# Substitutions in a nanobody against a Chryseobacterium protein

The target is a lipocalin-like domain-containing protein from Chryseobacterium.

Target sequence: MKKIIIASAISILSLSTLSSCSSSDDTPIEQNKFEDSQYIKSQMIGHWEFWGHKSPGYWVYNGDVDKSTFDFDNDSNYQSKNAMGQIQKGTYIIIGATKTDNPVLYLSYKEGDKTKMRTIYLKELDGNKAVIYESGFDVRYDKK

Starting nanobody (both chains are numbered sequentially, with no antibody scheme): EVQLVESGGGLVQAGGSLRLSCVASGIGSLSKFLAWYRQPPGNERDWVATIFGKVKLYADSVKGRFTVSRDNAKNTLYLQMNSLEPEDTATYYCWDVRKEIWGQGTLVTVSS

Computed backbone of the complex, before any changes:
């Protein structure tokens, strides 16, 4: 699984400043494809199933019990299903990475006549696997 | 530690306008990912508007009347509120989404 390169300004920025060593100048800075929200969208479109979560020091598989899902479509609509089977539908936008910040899936849904927002940080994305953070722990979803 | 401070609230008649401001106090700055929320008396905090770079999002109840903006040089988030209605009466909070910090709030009262 490929990590989102700029994960909090730690190694990614350092890597970018060092990547010009072979060309013997101090050139920045690979373009980070995760700054491109359209690229991220192209990778997120589809059906995603919960795999597990991160505990200190290891990942815990729980996909046999927790059947949570996400579905993202090309028209900026999403559907999520939580572990209780409750369905939530709404729209999303993608905010690309910056030098210091991971990309965000910014979800919007209705609860009665009120609009609610969800902020989901995308920490890793590798075609068929994603690591996200919304609250509590990092969790992994697999595209199916 | 950074704290957010809202200002510009007050009493205004329906149809009037106010501009709210939010600044970071102490050592620090606002992130690029910012929102306004409001809490009507006796109710939960409701989302009003979000700004990230050029992206601006608004709750349906305020679209066309409120404008969120940011002055990067002054490190200040703004909410321009026009055509105010009594239903806009609330304590308004800025929220720095990246830092996950709230301001202390500024009260807006819209009289009929």
């Amino acid at each position: 699984m490929k990590k989102i390169i700029i994960a909090s300004a730690i190694s990614i920025l350092s890597l970018s400043t060092l990547s010009s060593c072979s060309s013997s100048d101090d050139t920045p800075i690979e373009q980070n494809k995760f700054e491109d929200s359209q690229y991220i969208k192209s990778q997120m479109i589809g059906h995603w199933e919960f795999w597990g979560h991160k505990s200190p020091g290891y990942w815990v598989y729980n996909g046999d019990v927790d059947k949570s899902t996400f579905d993202f479509d090309n028209d900026s609509n999403y559907q999520s299903k939580n572990a209780m089977g409750q369905i939530q539908k709404g729209t999303y936008i993608i905010i690309g990475a910056t030098k210091t910040d991971n990309p965000v899936l910014y979800l919007s849904y209705k609860e009665g006549d009120k609009t609610k927002m969800r902020t989901i940080y995308l920490k890793e994305l590798d075609g068929n696997k994603a690591v996200i953070y919304e609250s509590g722990f990092d969790v992994r979803y697999d595209k199916k | 530690e950074v704290q957010l401070v809202e200002s510009g609230g007050g009493l205004v008649q329906a149809g009037g306008s106010l501009r709210l401001s939010c600044v970071a106090s102490g050592i620090g700055s606002l992130s690029k990912f910012l929102a306004w929320y409001r809490q009507p008396p006796g109710n939960e905090r409701d989302w009003v508007a979000t700004i990230f770079g050029k992206v601006k999002l608004y709750a349906d109840s305020v679209k066309g009347r409120f404008t969120v903006s940011r002055d990067n040089a002054k490190n200040t988030l703004y909410l321009q509120m026009n055509s105010l209605e009594p239903e806009d009466t609330a304590t308004y909070y800025c929220w720095d989404v990246r830092k996950e910090i709230w301001g202390q709030g500024t009260l807006v009262t819209v009289s009929s």

Every structure and binding outcome here is a computed prediction, with no affinity measurement behind it.

## 1. What does Thr50 to Val do in the binder's CDR2?

Predicted affinity decreases sharply from the starting design, our first baseline. Thr50 rests against target Tyr106 and hydrogen bonds to it, whereas the Val variant cannot be placed reliably. Valine is similar in size but has no hydroxyl, which suggests that the hydrogen bond matters.

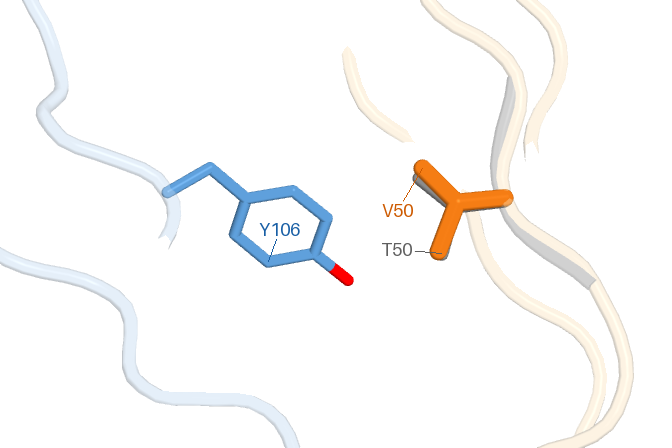
Thr50 to Val beside target Tyr106, overlaid on the earlier pose, with the old side chain gray, the new one orange and target residues blue. These views use one predicted model apiece and draw its polar contacts as dashes; some don't hold up in repeat predictions, and the text doesn't count them.

## 2. How do Phe52 to Leu and Leu57 to Pro fare in CDR2?

Together they make a much poorer predicted binder. Leu52 keeps the contact with target Ile95 and adds Ile93 and Tyr106. However, Pro57 gives up leucine's hold on Tyr106, and binder Phe33 loses target Val104 and Tyr106. This disturbed packing may be the cost, though neither substitution is tested alone.

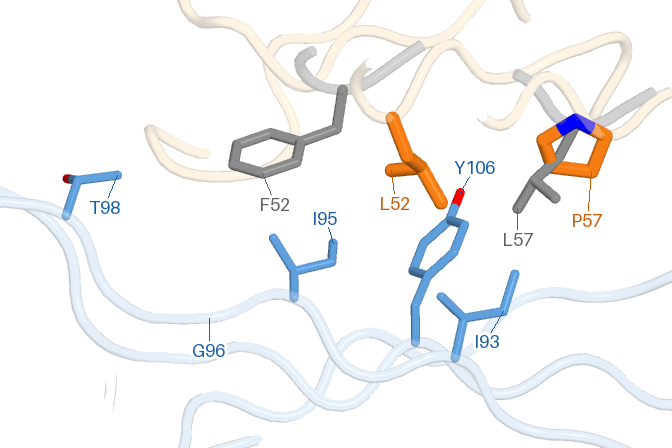
Phe52 to Leu and Leu57 to Pro, with target Ile93, Ile95 and Tyr106.

## 3. What comes of Phe33 to Tyr, Thr50 to Trp and Arg98 to Val?

A large decrease in predicted affinity follows, with no dependable pose. In the baseline, Phe33 of CDR1 lies against target Ile95, Val104 and Tyr106, and Thr50 bonds to Tyr106. Arg98 of CDR3 forms a salt bridge with target Asp101. With all three sites altered, the blame cannot be assigned.

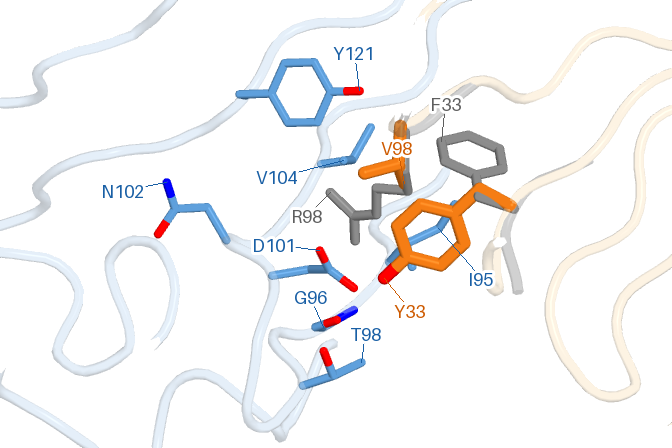
Phe33 to Tyr and Arg98 to Val, overlaid on the earlier pose near target Ile95, Asp101 and Val104.

## 4. What does Glu100 to Arg do in CDR3?

The variant is a better predicted binder and becomes the baseline. Glu100 only grazes target Tyr121, while Arg100 lies against both Tyr121 and Tyr133. Arginine's long chain and flat, positive tip suit aromatic rings, which plausibly explains the gain.

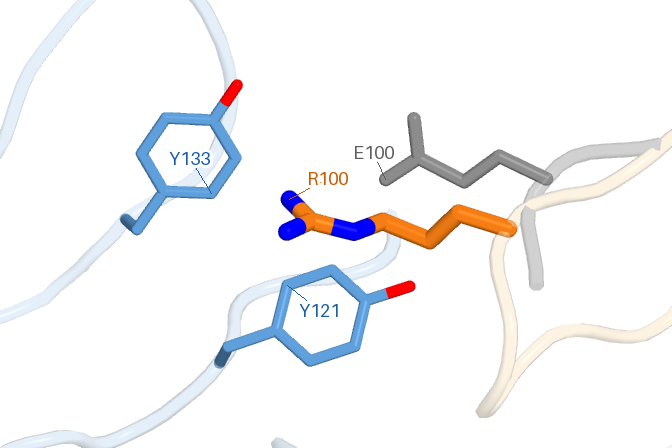
Glu100 to Arg, with target Tyr121 and Tyr133.

## 5. How do Lys32 to Pro, Phe52 to Tyr and Lys56 to Ile fare?

Predicted affinity decreases, so the baseline stays. Binder positions 32 (CDR1) and 56 (CDR2) make no lasting contact before or after, and Tyr52 meets target Ile95 as Phe did. The pose moves, and binder Arg98 and Arg100 gain hydrogen bonds while Arg100 leaves target Tyr133. These mixed changes give no clear explanation.

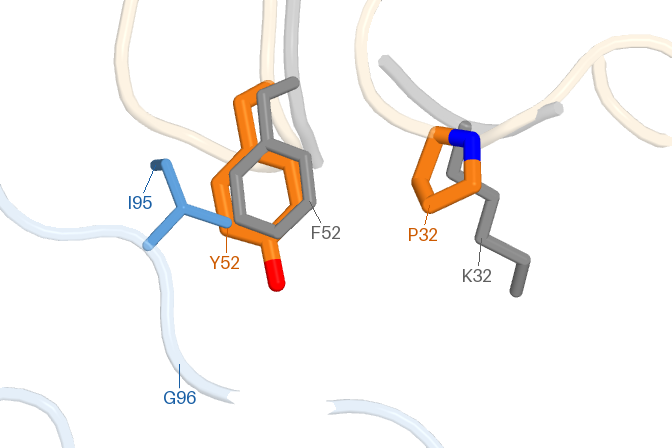
Phe52 to Tyr and Lys32 to Pro, with target Ile95 and Gly96.

## 6. What happens with Val97 to Phe, Arg98 to Leu and Arg100 to Lys?

This CDR3 variant is a far poorer predicted binder, and its placement is uncertain. In the baseline, Val97 touches target Thr119 and makes a backbone hydrogen bond to Tyr121. Arg98 engages the target's loop, and Arg100 its two tyrosines. Extra bulk at 97 or the loss of either arginine could be responsible.

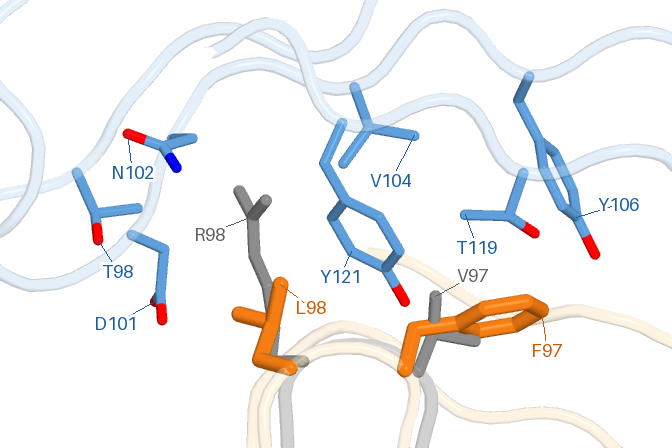
Arg98 to Leu and Val97 to Phe, overlaid on the earlier pose near target Asp101, Thr119 and Tyr121.

## 7. What is the effect of Arg98 to Asp?

Predicted affinity decreases steeply. Binder Arg98 pairs with target Asp101 and hydrogen bonds to the backbone of Gly96 and Asn102. Asp98 loses those bonds and brings a negative charge near Asp101, where it is probably repelled.

The binder shifts, and Asp98 bonds to target Tyr121 while binder Lys32 takes over Asp101. Meanwhile, binder Val97 and Arg100 lose their Tyr121 interactions, and the salt bridge from binder Asp60 to target Lys110 breaks.

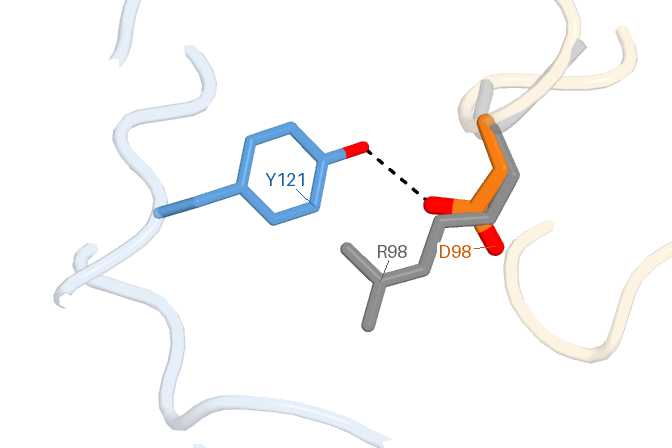
Arg98 to Asp near target Tyr121, with the old binder overlaid on the new pose.

## 8. What do Arg98 to Asn and Arg100 to Trp bring?

The pair yields a much poorer predicted binder with a displaced pose. Asn98 only brushes target Asp101 and Tyr121, probably because it is too short to make arginine's loop bonds. Trp100, despite its large ring, hardly meets the Tyr121 and Tyr133 that Arg100 lies against. Either loss could contribute.

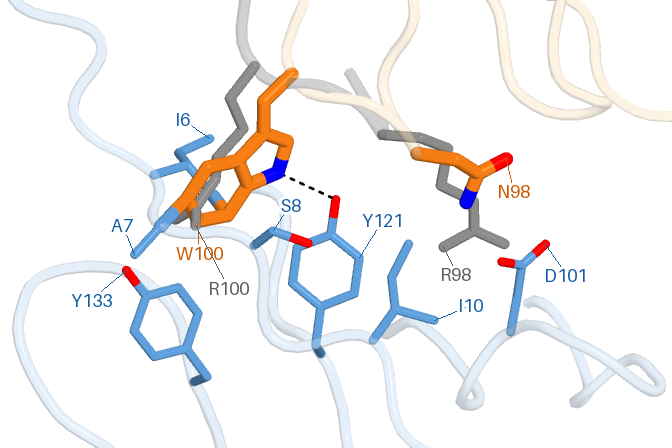
Arg98 to Asn and Arg100 to Trp, with target residues including Asp101, Tyr121 and Tyr133.

## 9. How do Phe52 to Tyr, Val55 to Leu and Lys56 to Leu fare?

Predicted affinity increases, and all three CDR2 substitutions join the baseline. Tyr52 keeps the contact with target Ile95, and position 56 still has no regular partner. Leu55 reaches target Ile93, which the shorter valine does not. That hydrophobic contact may help, but it is not isolated. Tyr52 also appears in trial 5, so it does not ensure a gain.

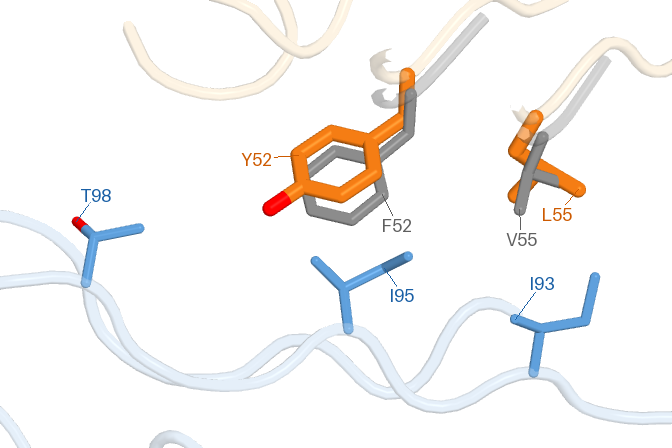
Phe52 to Tyr and Val55 to Leu, with target Ile93, Ile95 and Thr98.

## 10. What follows from Lys32 to Asp and Val97 to Ile?

The result is a better predicted binder, and both substitutions are carried forward. Asp32 just brushes target Thr98, where lysine had no lasting contact. Ile97 keeps the backbone bond to target Tyr121 and, being larger than valine, also reaches Tyr106. The added packing is a plausible cause, though Asp32 may contribute. The gain comes even as binder Leu55 loosens from target Ile93 and binder Arg98 loses its salt bridge to Asp101.

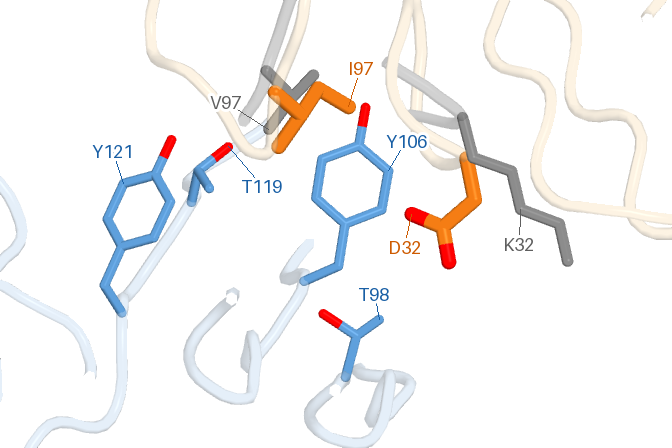
Val97 to Ile and Lys32 to Asp, with target Thr98, Tyr106 and Tyr121.

## 11. What about Thr50 to Pro with Ile97 to Val?

Predicted affinity decreases greatly. Pro50 still touches target Tyr106 but has no hydroxyl to bond with it. Val97 leans on target Tyr121 in place of Tyr106, which binder Leu57 also leaves. In the framework, Trp47 gains a bond to target Thr115 and Asp46 loses its packing against Lys114. The weakened hold on Tyr106 is the likeliest explanation.

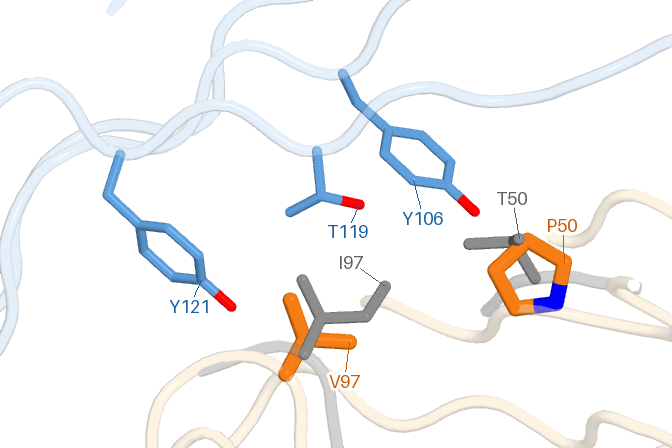
Ile97 to Val and Thr50 to Pro, with target Tyr106, Thr119 and Tyr121.

## 12. What does Phe33 to Tyr do on its own?

It makes a far poorer predicted binder. Tyr33 touches the same target residues as Phe33 (Ile95, Val104 and Tyr106), so the contacts do not explain the result. Perhaps the added hydroxyl is crowded or lacks a partner in this largely hydrophobic patch.

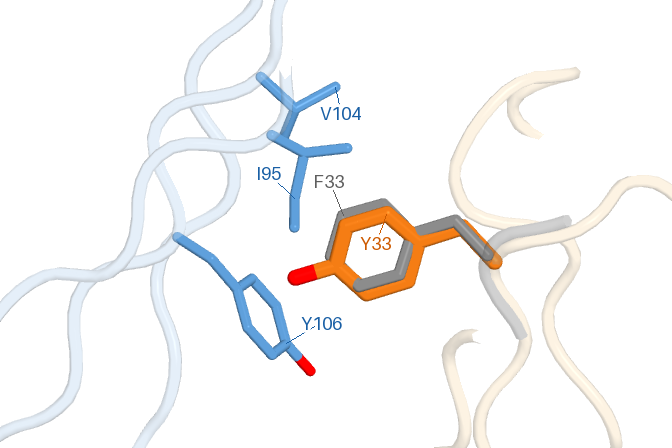
Phe33 to Tyr, with target Ile95, Val104 and Tyr106.

## 13. How do Thr50 to Leu and Arg98 to Tyr fare?

Again there is a large decrease in predicted affinity. Leu50 touches target Tyr106 without threonine's hydrogen bond. Binder Tyr37 bonds to that residue instead, and binder Leu57 loses it. Tyr98 spreads over target Ile95, Thr98, Asp101 and Val104, keeping the bond to Gly96 but not to Asn102. Broader contact apparently fails to make up for the lost bonds.

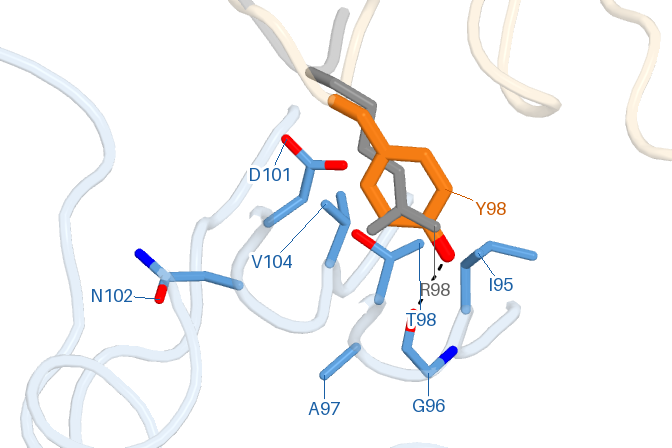
Arg98 to Tyr, with target Ile95, Gly96, Asp101, Asn102 and Val104.

## 14. What is the effect of Gly28 to Lys and Gly53 to Arg?

Predicted affinity is essentially unchanged, and the baseline stays. Neither binder position, in CDR1 and CDR2 respectively, has a persistent target contact before or after. The new charged side chains probably face solvent.

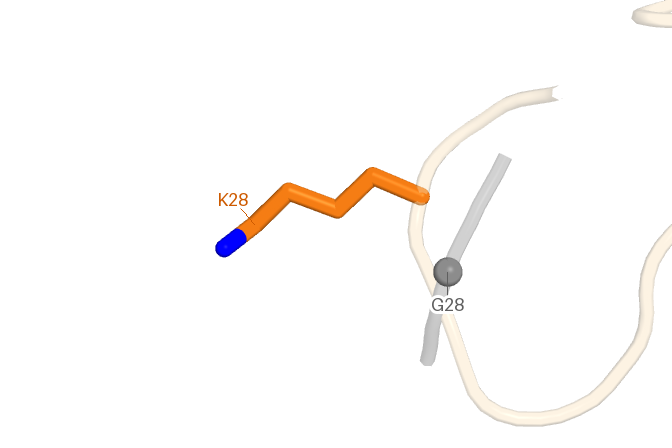
Gly28 to Lys, with no target residue near enough to be drawn.

## 15. What comes of Gly28 to Leu, Ile97 to Val and Arg98 to Leu?

The trio gives a much poorer predicted binder. Position 28 remains out of contact, and Val97 keeps its backbone bond to target Tyr121 but loses Tyr106. Leu98 still touches target Asp101, yet its hydrocarbon side chain cannot bond to Gly96 or Asn102. The CDR3 losses are the more likely cause.

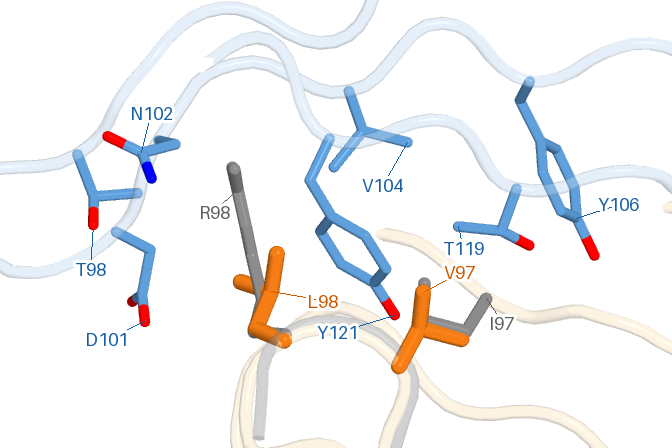
Arg98 to Leu and Ile97 to Val, with target Asp101, Asn102, Tyr106 and Tyr121.

## 16. What happens with Phe33 to Asn, Leu55 to Phe and Arg98 to Thr?

Predicted affinity decreases sharply, and no trustworthy pose emerges. Leu55 only skims target Ile93 in the baseline, so the other substitutions are stronger suspects. Asn33 removes the ring that covers target Ile95, Val104 and Tyr106, and Thr98 in the binder lacks arginine's reach into the target's loop.

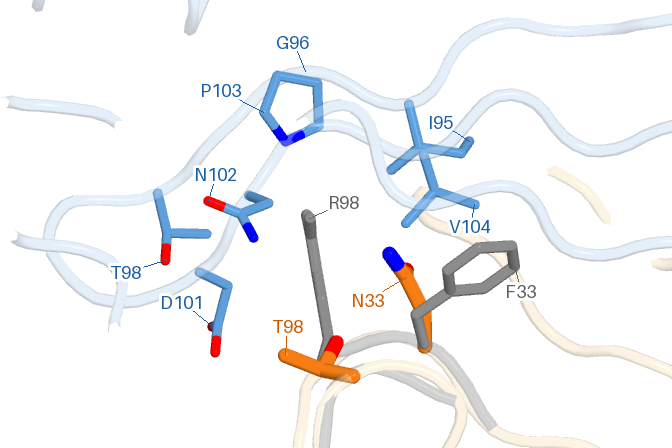
Arg98 to Thr and Phe33 to Asn, overlaid on the earlier pose near target Ile95, Asp101, Asn102 and Val104.

## Which design comes out best?

The design from trial 10 is the best overall, a far better predicted binder than the start, with a confidently modelled interface. It carries Lys32 to Asp, Phe52 to Tyr, Val55 to Leu, Lys56 to Leu, Val97 to Ile and Glu100 to Arg.

Final sequence: EVQLVESGGGLVQAGGSLRLSCVASGIGSLSDFLAWYRQPPGNERDWVATIYGKLLLYADSVKGRFTVSRDNAKNTLYLQMNSLEPEDTATYYCWDIRKRIWGQGTLVTVSS

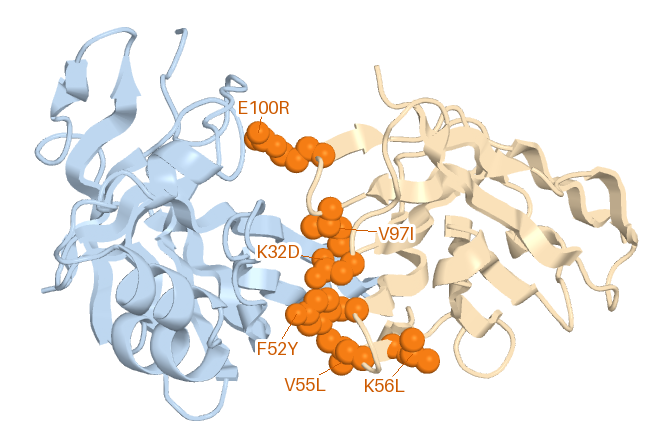
The final complex, with the target pale blue, the binder pale orange and side chains that differ from the start as orange spheres.

## What does this target want from a binder?

The predictions favor close packing on the target strands bearing Ile95, Val104 and Tyr106. On the binder, that means Phe33's plain ring, Thr50's small hydroxyl-bearing side chain, and hydrophobic support from Leu57 and Ile97. An aromatic residue at 52 covers Ile95.

They also favor two CDR3 arginines. Arg98 bonds to the target's loop backbone at Gly96 and Asn102, although its salt bridge appears dispensable, and Arg100 lies against target Tyr121 and Tyr133.

The framework contacts are never tested by substitution. Binder Glu44, Asp46 and Asp60 pair with target Lys116, Lys114 and Lys110, and binder Trp47 rests against Thr115 and Met117.

The predictions argue against a hydroxyl on the ring at 33, losing the hydroxyl at 50, or a negative charge at 98. Every variant that replaces Arg98 is a far poorer predicted binder, though only Asp is tried alone.